The target was phycocyanobilin:ferredoxin oxidoreductase, a bilin-reducing enzyme from Prochlorococcus.

Target sequence: MESVFCIQSELNPLLLEAFELIKNRINSLNDLEPLYIDPMLSRIYRKQNEEKLFIINEFYQAKGFRKIHLEVAKLGKSLEILHCVFFPDPCYDLPIFGADLVVNSNNISAGIVDLSPVGKHLPDCLISQMRSLKVSKFTEPGKLPEWGFIFSPYVAFIRPVDFLEEKSFLELIDQYLSLLLSLLVKVKRDEINSLDAMCRLNYQKRYCLNQKRNDKTRGILTKFFGSSWADEYINKILFEC

Its binding site centered on an exposed strand, with the N-terminal helix on one side and helices near the C-terminus on the other. The starting design, a 69-residue minibinder, paired its second strand with that strand and placed a helix on each side.

Starting design: MVIEFDDESSFEEYQELMAKEFFSDDDDDDDYGYIIFYAKRDKNGEYRYFARFFDNLEDYQRFYRSLFF

Structure prediction before any mutation:
């Protein structure tokens, strides 16, 4: 609670809104517990020449999810990042939820949100629900990188052009989380050694391997912390499967 | 400089205190350098909680890499 007050003074209100809607969905999960990875980098702060940089990491596990990572960062005077991934328990037939929000100065400069498959296709019931969503058109879609084949056909990668598109993107984040949690209620847990669970875990490993190819994330982190730091952070904190 | 905390509760309390100080406007002429709040498992599998302070990027980077070896 009190950390949220300190963060509110340093973060764009839209990024904070996204953080709070995701946090509310996390807090609604059954069997929610903090997840302690090793090493756990809870917070990184830097202040130099009146420039404040921070990265704050939260990790959770819950029924249906082996790892949930929620990260907020402020890097330099104007760059703010929200990153969130829900890695499902592979015994549940659930996609990977991923959301990233980049704020530059006062506006969301880019956003991506997806329910990424852990098989050849998303489950049929999820596809039906995603097709029925009324999604506002976004004027300027982003271009997926060559490793973007890990995302579903319903990935939204966008550069909002105004406040209405910014709010629409936040609504889409919440809609995808709502679909994910509704699916969790419906799916049955498979046996831990089943071929289906093993296959889904391999798709999650493939997702992490390809996410490590993100040159834009690596470039940003390298600028502020150096290339060796960036490599370790990407490999061990962001995308360790 | 390194601080080790007795338990998770004291680690969280110190993080909250430092967040309030870090976001305060009254330390304009002092640089913190880098502060890392981290936890690591000991040989018994128990987490130990730390705050570590660095004056410059080079020392911070050297320590940061050591966390993963």
């Amino acid at each position: 609670m009190e950390s949220v007050f300190c963060i509110q003074s340093e973060l764009n209100p839209l990024l904070l809104e996204a953080f709070e809607l995701i946090k509310n969905r996390i807090n609604s999960l059954n069997d929610l517990e903090p997840l302690y990875i090793d090493p756990m980098l809870s917070r990184i702060y830097r202040k130099q020449n009146e420039e404040k940089l921070f990265i704050i990491n939260e990790f959770y596990q819950a029924k249906g999810f082996r790892k949930i990572h929620l990260e907020v960062a402020k890097l330099g005077k104007s760059l703010e990042i929200l990153h969130c991934v829900f890695f499902p328990d592979p015994c549940y037939d659930l996609p990977i939820f991923g959301a990233d929000l980049v704020v530059n100065s006062n506006n969301i400069s880019a956003g991506i949100v997806d329910l990424s498959p852990v098989g050849k296709h998303l489950p049929d019931c999820l596809i039906s629900q995603m097709r029925s969503l009324k999604v506002s058109k976004f004027t300027e879609p982003g271009k997926l990188p060559e490793w973007g084949f890990i995302f579903s056909p319903y990935v939204a990668f966008i550069r909002p052009v105004d406040f209405l598109e910014e709010k629409s993107f936040l609504e889409l984040i919440d809609q995808y989380l709502s679909l994910l949690l509704s699916l969790l209620v419906k799916v049955k847990r498979d046996e831990i050694n089943s071929l289906d669970a093993m296959c889904r875990l391999n798709y999650q490993k493939r997702y992490c391997l390809n996410q490590k190819r993100n040159d834009k994330t690596r470039g940003i982190l390298t600028k502020f912390f150096g290339s060796s730091w960036a490599d370790e952070y990407i490999n061990k904190i962001l995308f360790e499967c | 400089m390194v601080i080790e905390f007795d338990d998770e509760s004291s680690f969280e309390e110190y993080q909250e205190l430092m967040a309030k100080e870090f976001f305060s406007d009254d330390d304009d002429d002092d640089d913190y350098g880098y502060i890392i709040f981290y936890a690591k498992r000991d040989k018994n599998g128990e987490y130990r909680y730390f705050a570590r302070f660095f004056d410059n990027l080079e020392d911070y980077q050297r320590f940061y890499r050591s966390l993963f070896f």

All complexes described here were modeled, so both the structures and the binding outcomes are predictions, not measurements. Each variant was built on, and compared with, the best design so far, called the template. Substitutions always refer to the binder.

## Variant 1: first helix, loop and strand

Q15->E + D28->Y + A39->W was predicted to diminish binding. The binder's Q15 had hydrogen-bonded to target S42 and R43, D28 had only grazed target K47, and A39 had paired its backbone with target M40. The variant could not be placed reliably, so its contacts were unknown. Tryptophan may have crowded the strand pairing, but any of the three changes could have been responsible.

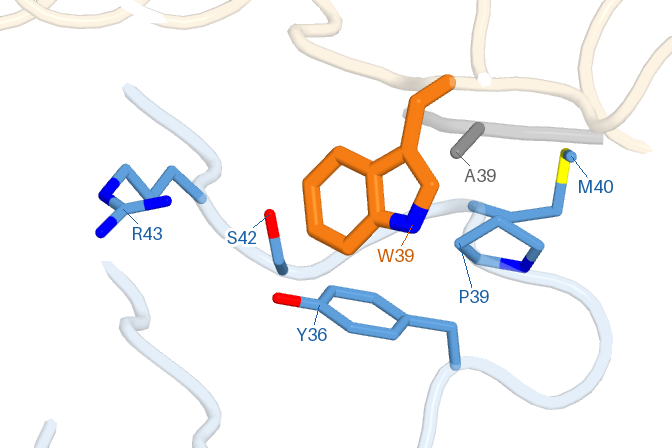
A39->W is shown near target Y36, M40 and S42, with the old side chain gray, the new one orange and target residues blue. In every panel, a dashed line is a polar contact in that particular model; only those that persist from model to model count as bonds in the text.

## Variant 2: positions 11 and 23

F11->Y + F23->Y underperformed in silico. In the first helix, F11 had rested against target S42, and F23 against target C6, E10 and F54. No dependable binding mode emerged. Each substitution added only a hydroxyl, which can be costly to bury without a partner, though that explanation remained a guess.

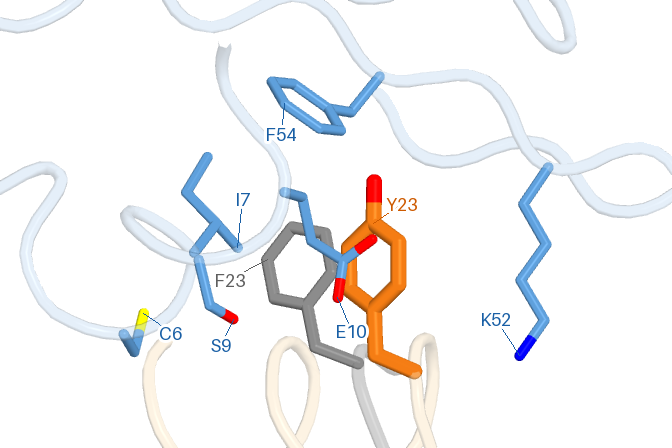
F23->Y is shown with target C6, I7, E10, K52 and F54.

## Variant 3: position 19

A19->F was predicted to boost binding. Alanine, in the first helix, had reached only target C6. The phenyl ring kept that contact and extended to target I7, E10, Y45 and F54, apparently filling a largely hydrophobic space between the target's N-terminal helix and its sheet. Nearby, the binder's F22 let go of target K52 and F54 and moved its backbone hydrogen bond to target K47. This variant became the template.

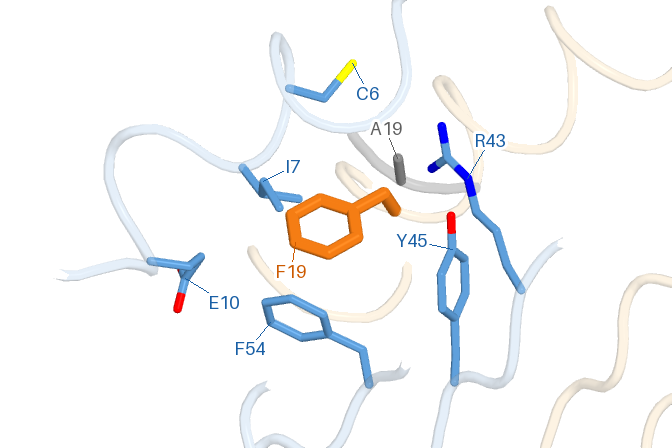
A19->F is shown among target C6, I7, E10, Y45 and F54.

## Variant 4: position 37

With F37->E, the design was predicted to bind far worse. F37 sat in the pairing strand, its backbone bonded to target S42 and R43 and its ring lying against target R43 and Y45. Glutamate might have been expected to suit the arginine, yet the model found no convincing complex. Lost ring packing may have contributed, but there were no new contacts to confirm it.

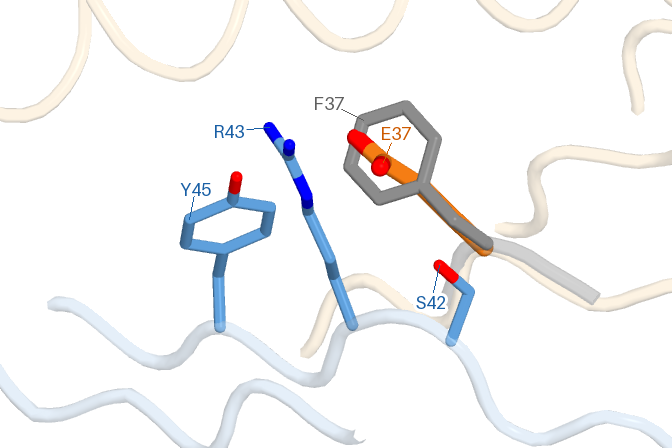
F37->E is shown beside target S42, R43 and Y45.

## Variant 5: positions 22, 37 and 39

F22->D + F37->W + A39->L was computed to be strongly unfavorable. The binder's F22 had covered target Y45, R46 and K47, F37 had lain over target R43 and Y45, and A39 had touched target M40. The variant's placement was uncertain. It traded a well-packed ring for a charge and enlarged two strand residues at once, so lost packing and crowding were both plausible causes.

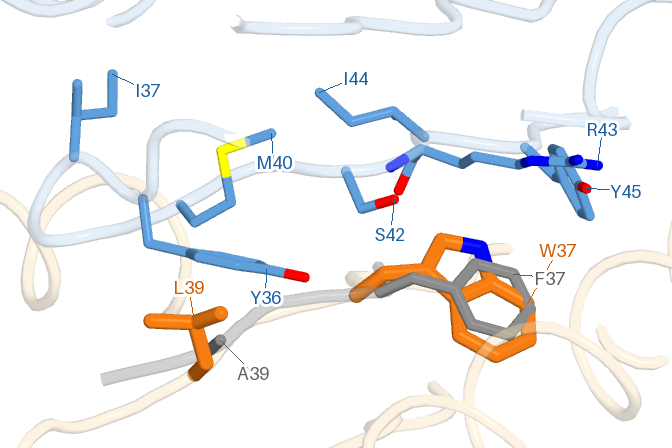
F37->W + A39->L is shown near target M40, R43 and Y45, with the variant laid onto the earlier design's pose.

## Variant 6: positions 34 and 60

Y34->F + Y60->F outperformed the template by a wide margin in silico. On the strand, F34 leaned on target R46 just as the tyrosine had. In the second helix, F60 gave up a hydrogen bond to target W229 but stayed against I44 and W229 and added F225. That nonpolar patch probably suited a plain ring better than a hydroxyl-bearing one, although the two substitutions were not tested separately. Both were carried into the new template.

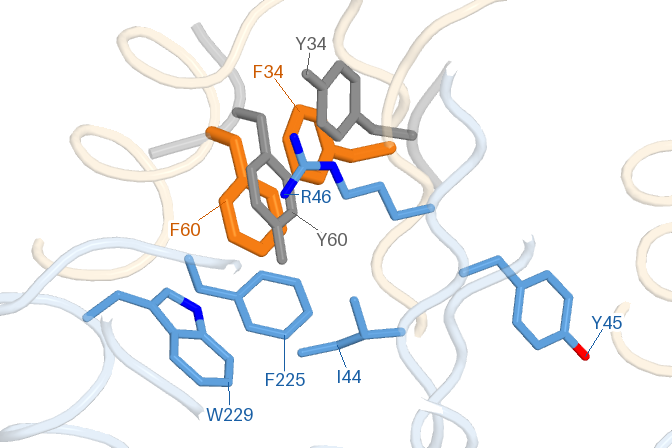
Y34->F + Y60->F is shown with target I44, R46, F225 and W229.

## Variant 7: positions 37 and 39

F37->I + A39->Y was predicted to diminish binding sharply. The backbone pairing survived, I37 still met target R43 and Y45, and Y39 added target Y36 to its contact with M40. However, the binder's E8 and F11 lost their packing against target Y36 and S42, respectively. The tyrosine may have nudged the first helix aside, but the contacts did not fully explain so large a drop.

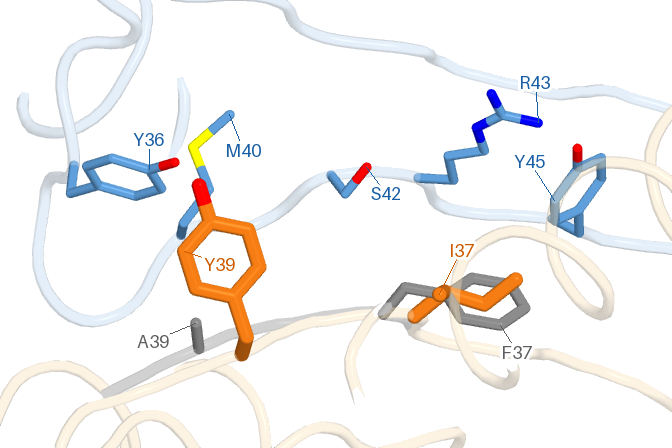
F37->I + A39->Y is shown with target Y36, M40, R43 and Y45.

## Variant 8: position 68

F68->M left predicted binding essentially unchanged. At the end of the second helix, methionine met the same target residues as the ring had, P39, K236 and I237, and added a backbone hydrogen bond to K236. The binder's K40 lost touch with target P39. A flexible hydrophobic side chain seemed to serve as well as an aromatic one here, and the template kept F68.

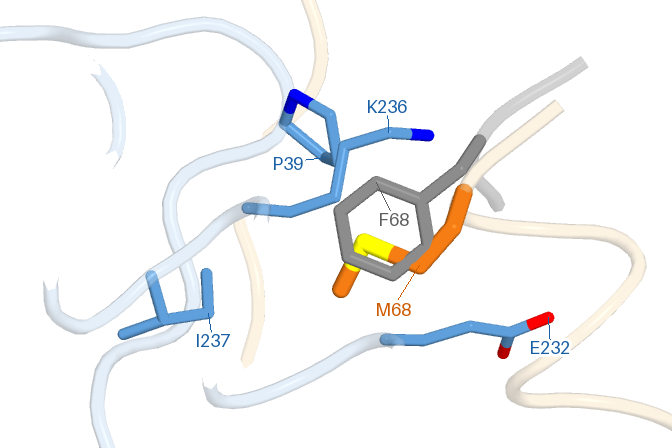
F68->M is shown near target P39, K236 and I237.

## Variant 9: positions 37 and 68

The pair F37->A + F68->Y was predicted to bind much worse. Alanine removed the ring that had covered target R43 and Y45, while tyrosine brought a hydroxyl to the position facing target P39, K236 and I237. The complex was too uncertain to interpret. The truncation looked the more drastic change, but its effect was not isolated.

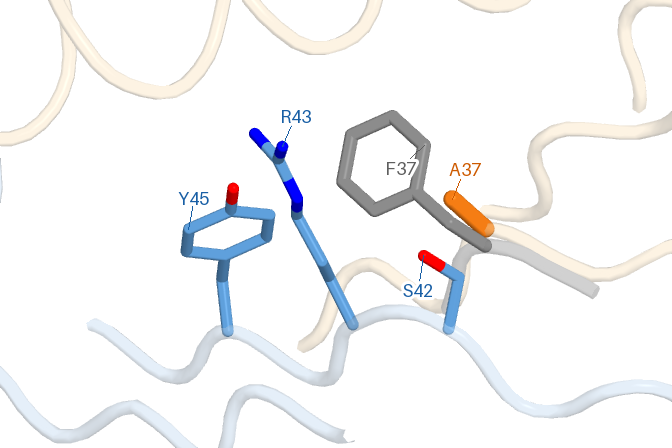
F37->A is shown beside target S42, R43 and Y45.

## Variant 10: positions 47 and 65

Y47->W + R65->F was computed to be roughly neutral. In the third strand, W47 lost the tyrosine's hydrogen bond to the backbone of target Y36, but kept the packing there and reached target D38. In the second helix, F65 exchanged a hydrogen bond to target S228 for packing against S228, W229 and E232, while the binder's Y64 lost target L41. Gains and losses may have canceled, and neither substitution was kept.

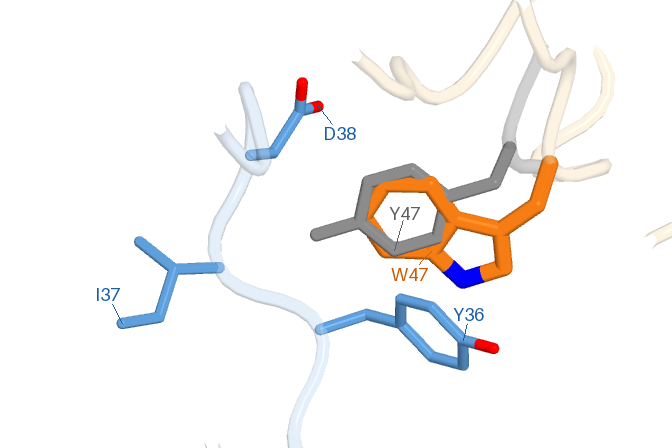
Y47->W is shown with target Y36, I37 and D38.

## Variant 11: positions 16, 37 and 64

In silico, E16->D + F37->D + Y64->F underperformed the template. E16 had touched target S3 and formed a salt bridge with target R43, whereas the shorter D16 was almost out of reach of both. D37 preserved the strand pairing and the contact with target R43 but lost Y45. F64 matched the tyrosine's contacts with target L41, W229, E232 and Y233. The lost salt bridge and reduced packing were both possible causes.

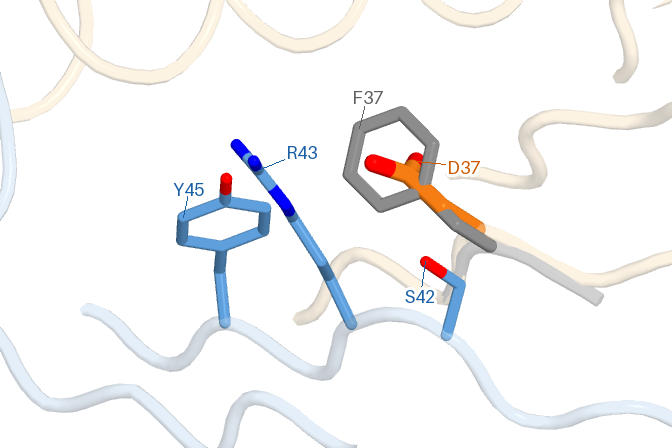
F37->D is shown with target S42, R43 and Y45.

## Variant 12: positions 33, 37 and 64

G33->D + F37->D + Y64->F made no appreciable difference to predicted binding. D33 kept glycine's backbone pairing with target K47 and added nothing, while D37 and F64 behaved as in variant 11. The ring at 37 was therefore dispensable in this setting, and the contacts did not explain why aspartate was tolerated when glutamate alone had not been. Keeping E16, adding D33, or both could account for the difference from variant 11. The template stayed as it was.

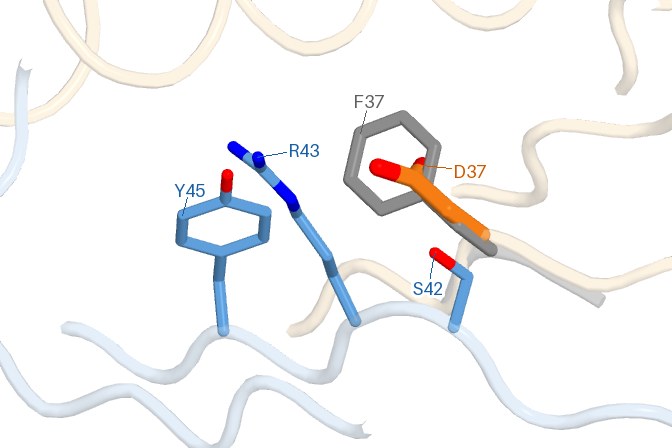
F37->D is shown in this variant next to target S42, R43 and Y45.

## Variant 13: position 60

F60->W was computed to be unfavorable. Tryptophan still touched target I44 and F225 but lost W229. Along the same binder helix, Y64 parted from target E232, and R65 lost its hydrogen bond to target S228. The larger ring probably fitted the patch poorly and shifted the helix.

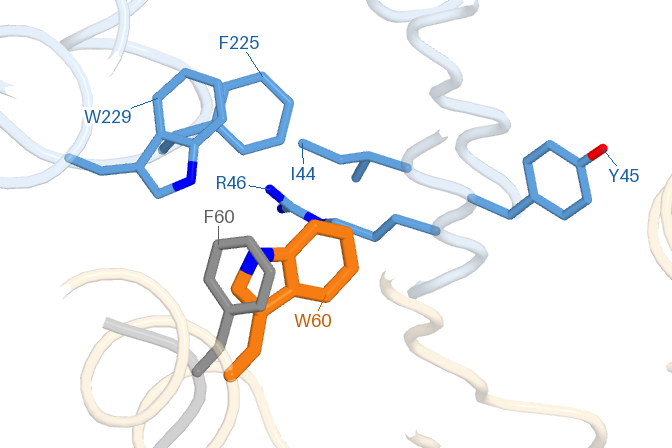
F60->W is shown among target I44, F225 and W229.

## Variant 14: position 31

D31->N performed on a par with the template in silico. Both side chains only brushed target K47 from the binder's acidic loop, so this particular charge seemed to contribute little. D31 was retained.

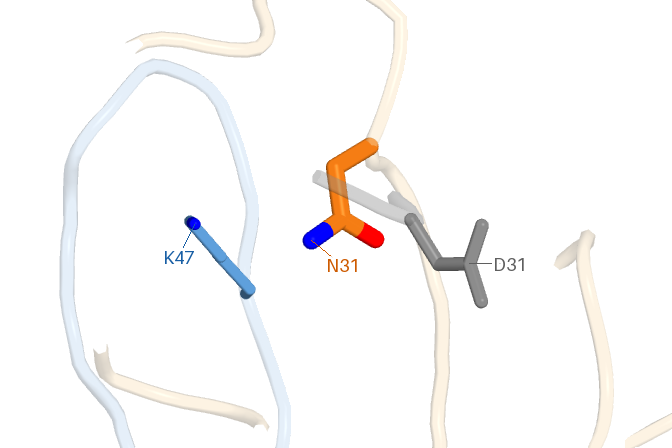
D31->N is shown near target K47.

## Variant 15: positions 16, 33 and 35

E16->D + G33->E + I35->V was predicted to bind better. E33 kept the backbone pairing with target K47 and added packing and a salt bridge with target R46, which D33 had not achieved, perhaps for lack of length. Unlike in variant 11, D16 held the salt bridge to target R43, and it also hydrogen-bonded to target S3. V35 preserved isoleucine's pairing and packing with target Y45. The new salt bridge was an attractive explanation, but no variant isolated it. All three substitutions were kept.

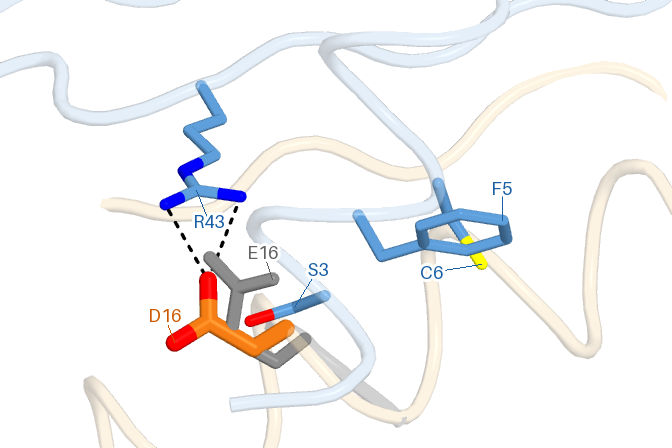
E16->D is shown with target S3, C6 and R43.

## The final design and the target's preferences

Variant 15 was the best overall, combining E16->D + A19->F + G33->E + Y34->F + I35->V + Y60->F. It was predicted to bind far better than the starting design, with a confidently modeled interface.

Final design: MVIEFDDESSFEEYQDLMFKEFFSDDDDDDDYEFVIFYAKRDKNGEYRYFARFFDNLEDFQRFYRSLFF

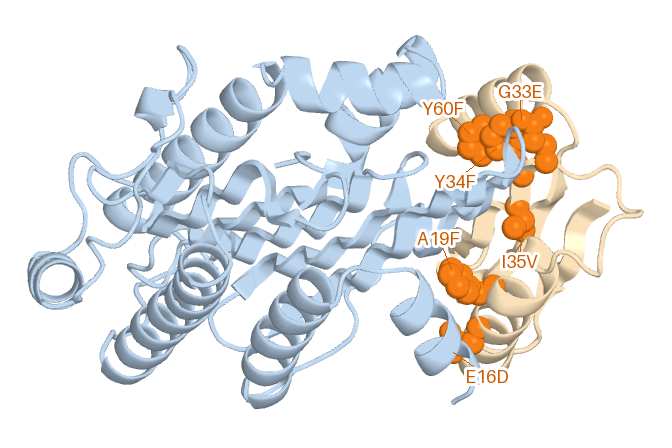
The whole final complex is shown with the target pale blue, the binder pale orange and the side chains that differ from the start as orange spheres.

The predictions favored a binder that paired its backbone at positions 33, 35, 37 and 39 with the target strand from M40 to K47, with hydrophobic packing on both sides. On one side, phenylalanine at 19 filled the space by target C6, I7, Y45 and F54, supported by F22 and F23. On the other, phenylalanine at 60 fitted target I44, F225 and W229, with F34 nearby, an aromatic ring at 64, and phenylalanine or methionine at 68. Acids at 16 and 33 complemented target R43 and R46.

The models argued against tryptophan at 60 and glutamate at 37, where phenylalanine remained the safest choice despite one tolerated aspartate combination. Less certainly, since these changes never came alone, they discouraged bulky residues at 39, a charge at 22, and added hydroxyls at 11 and 23.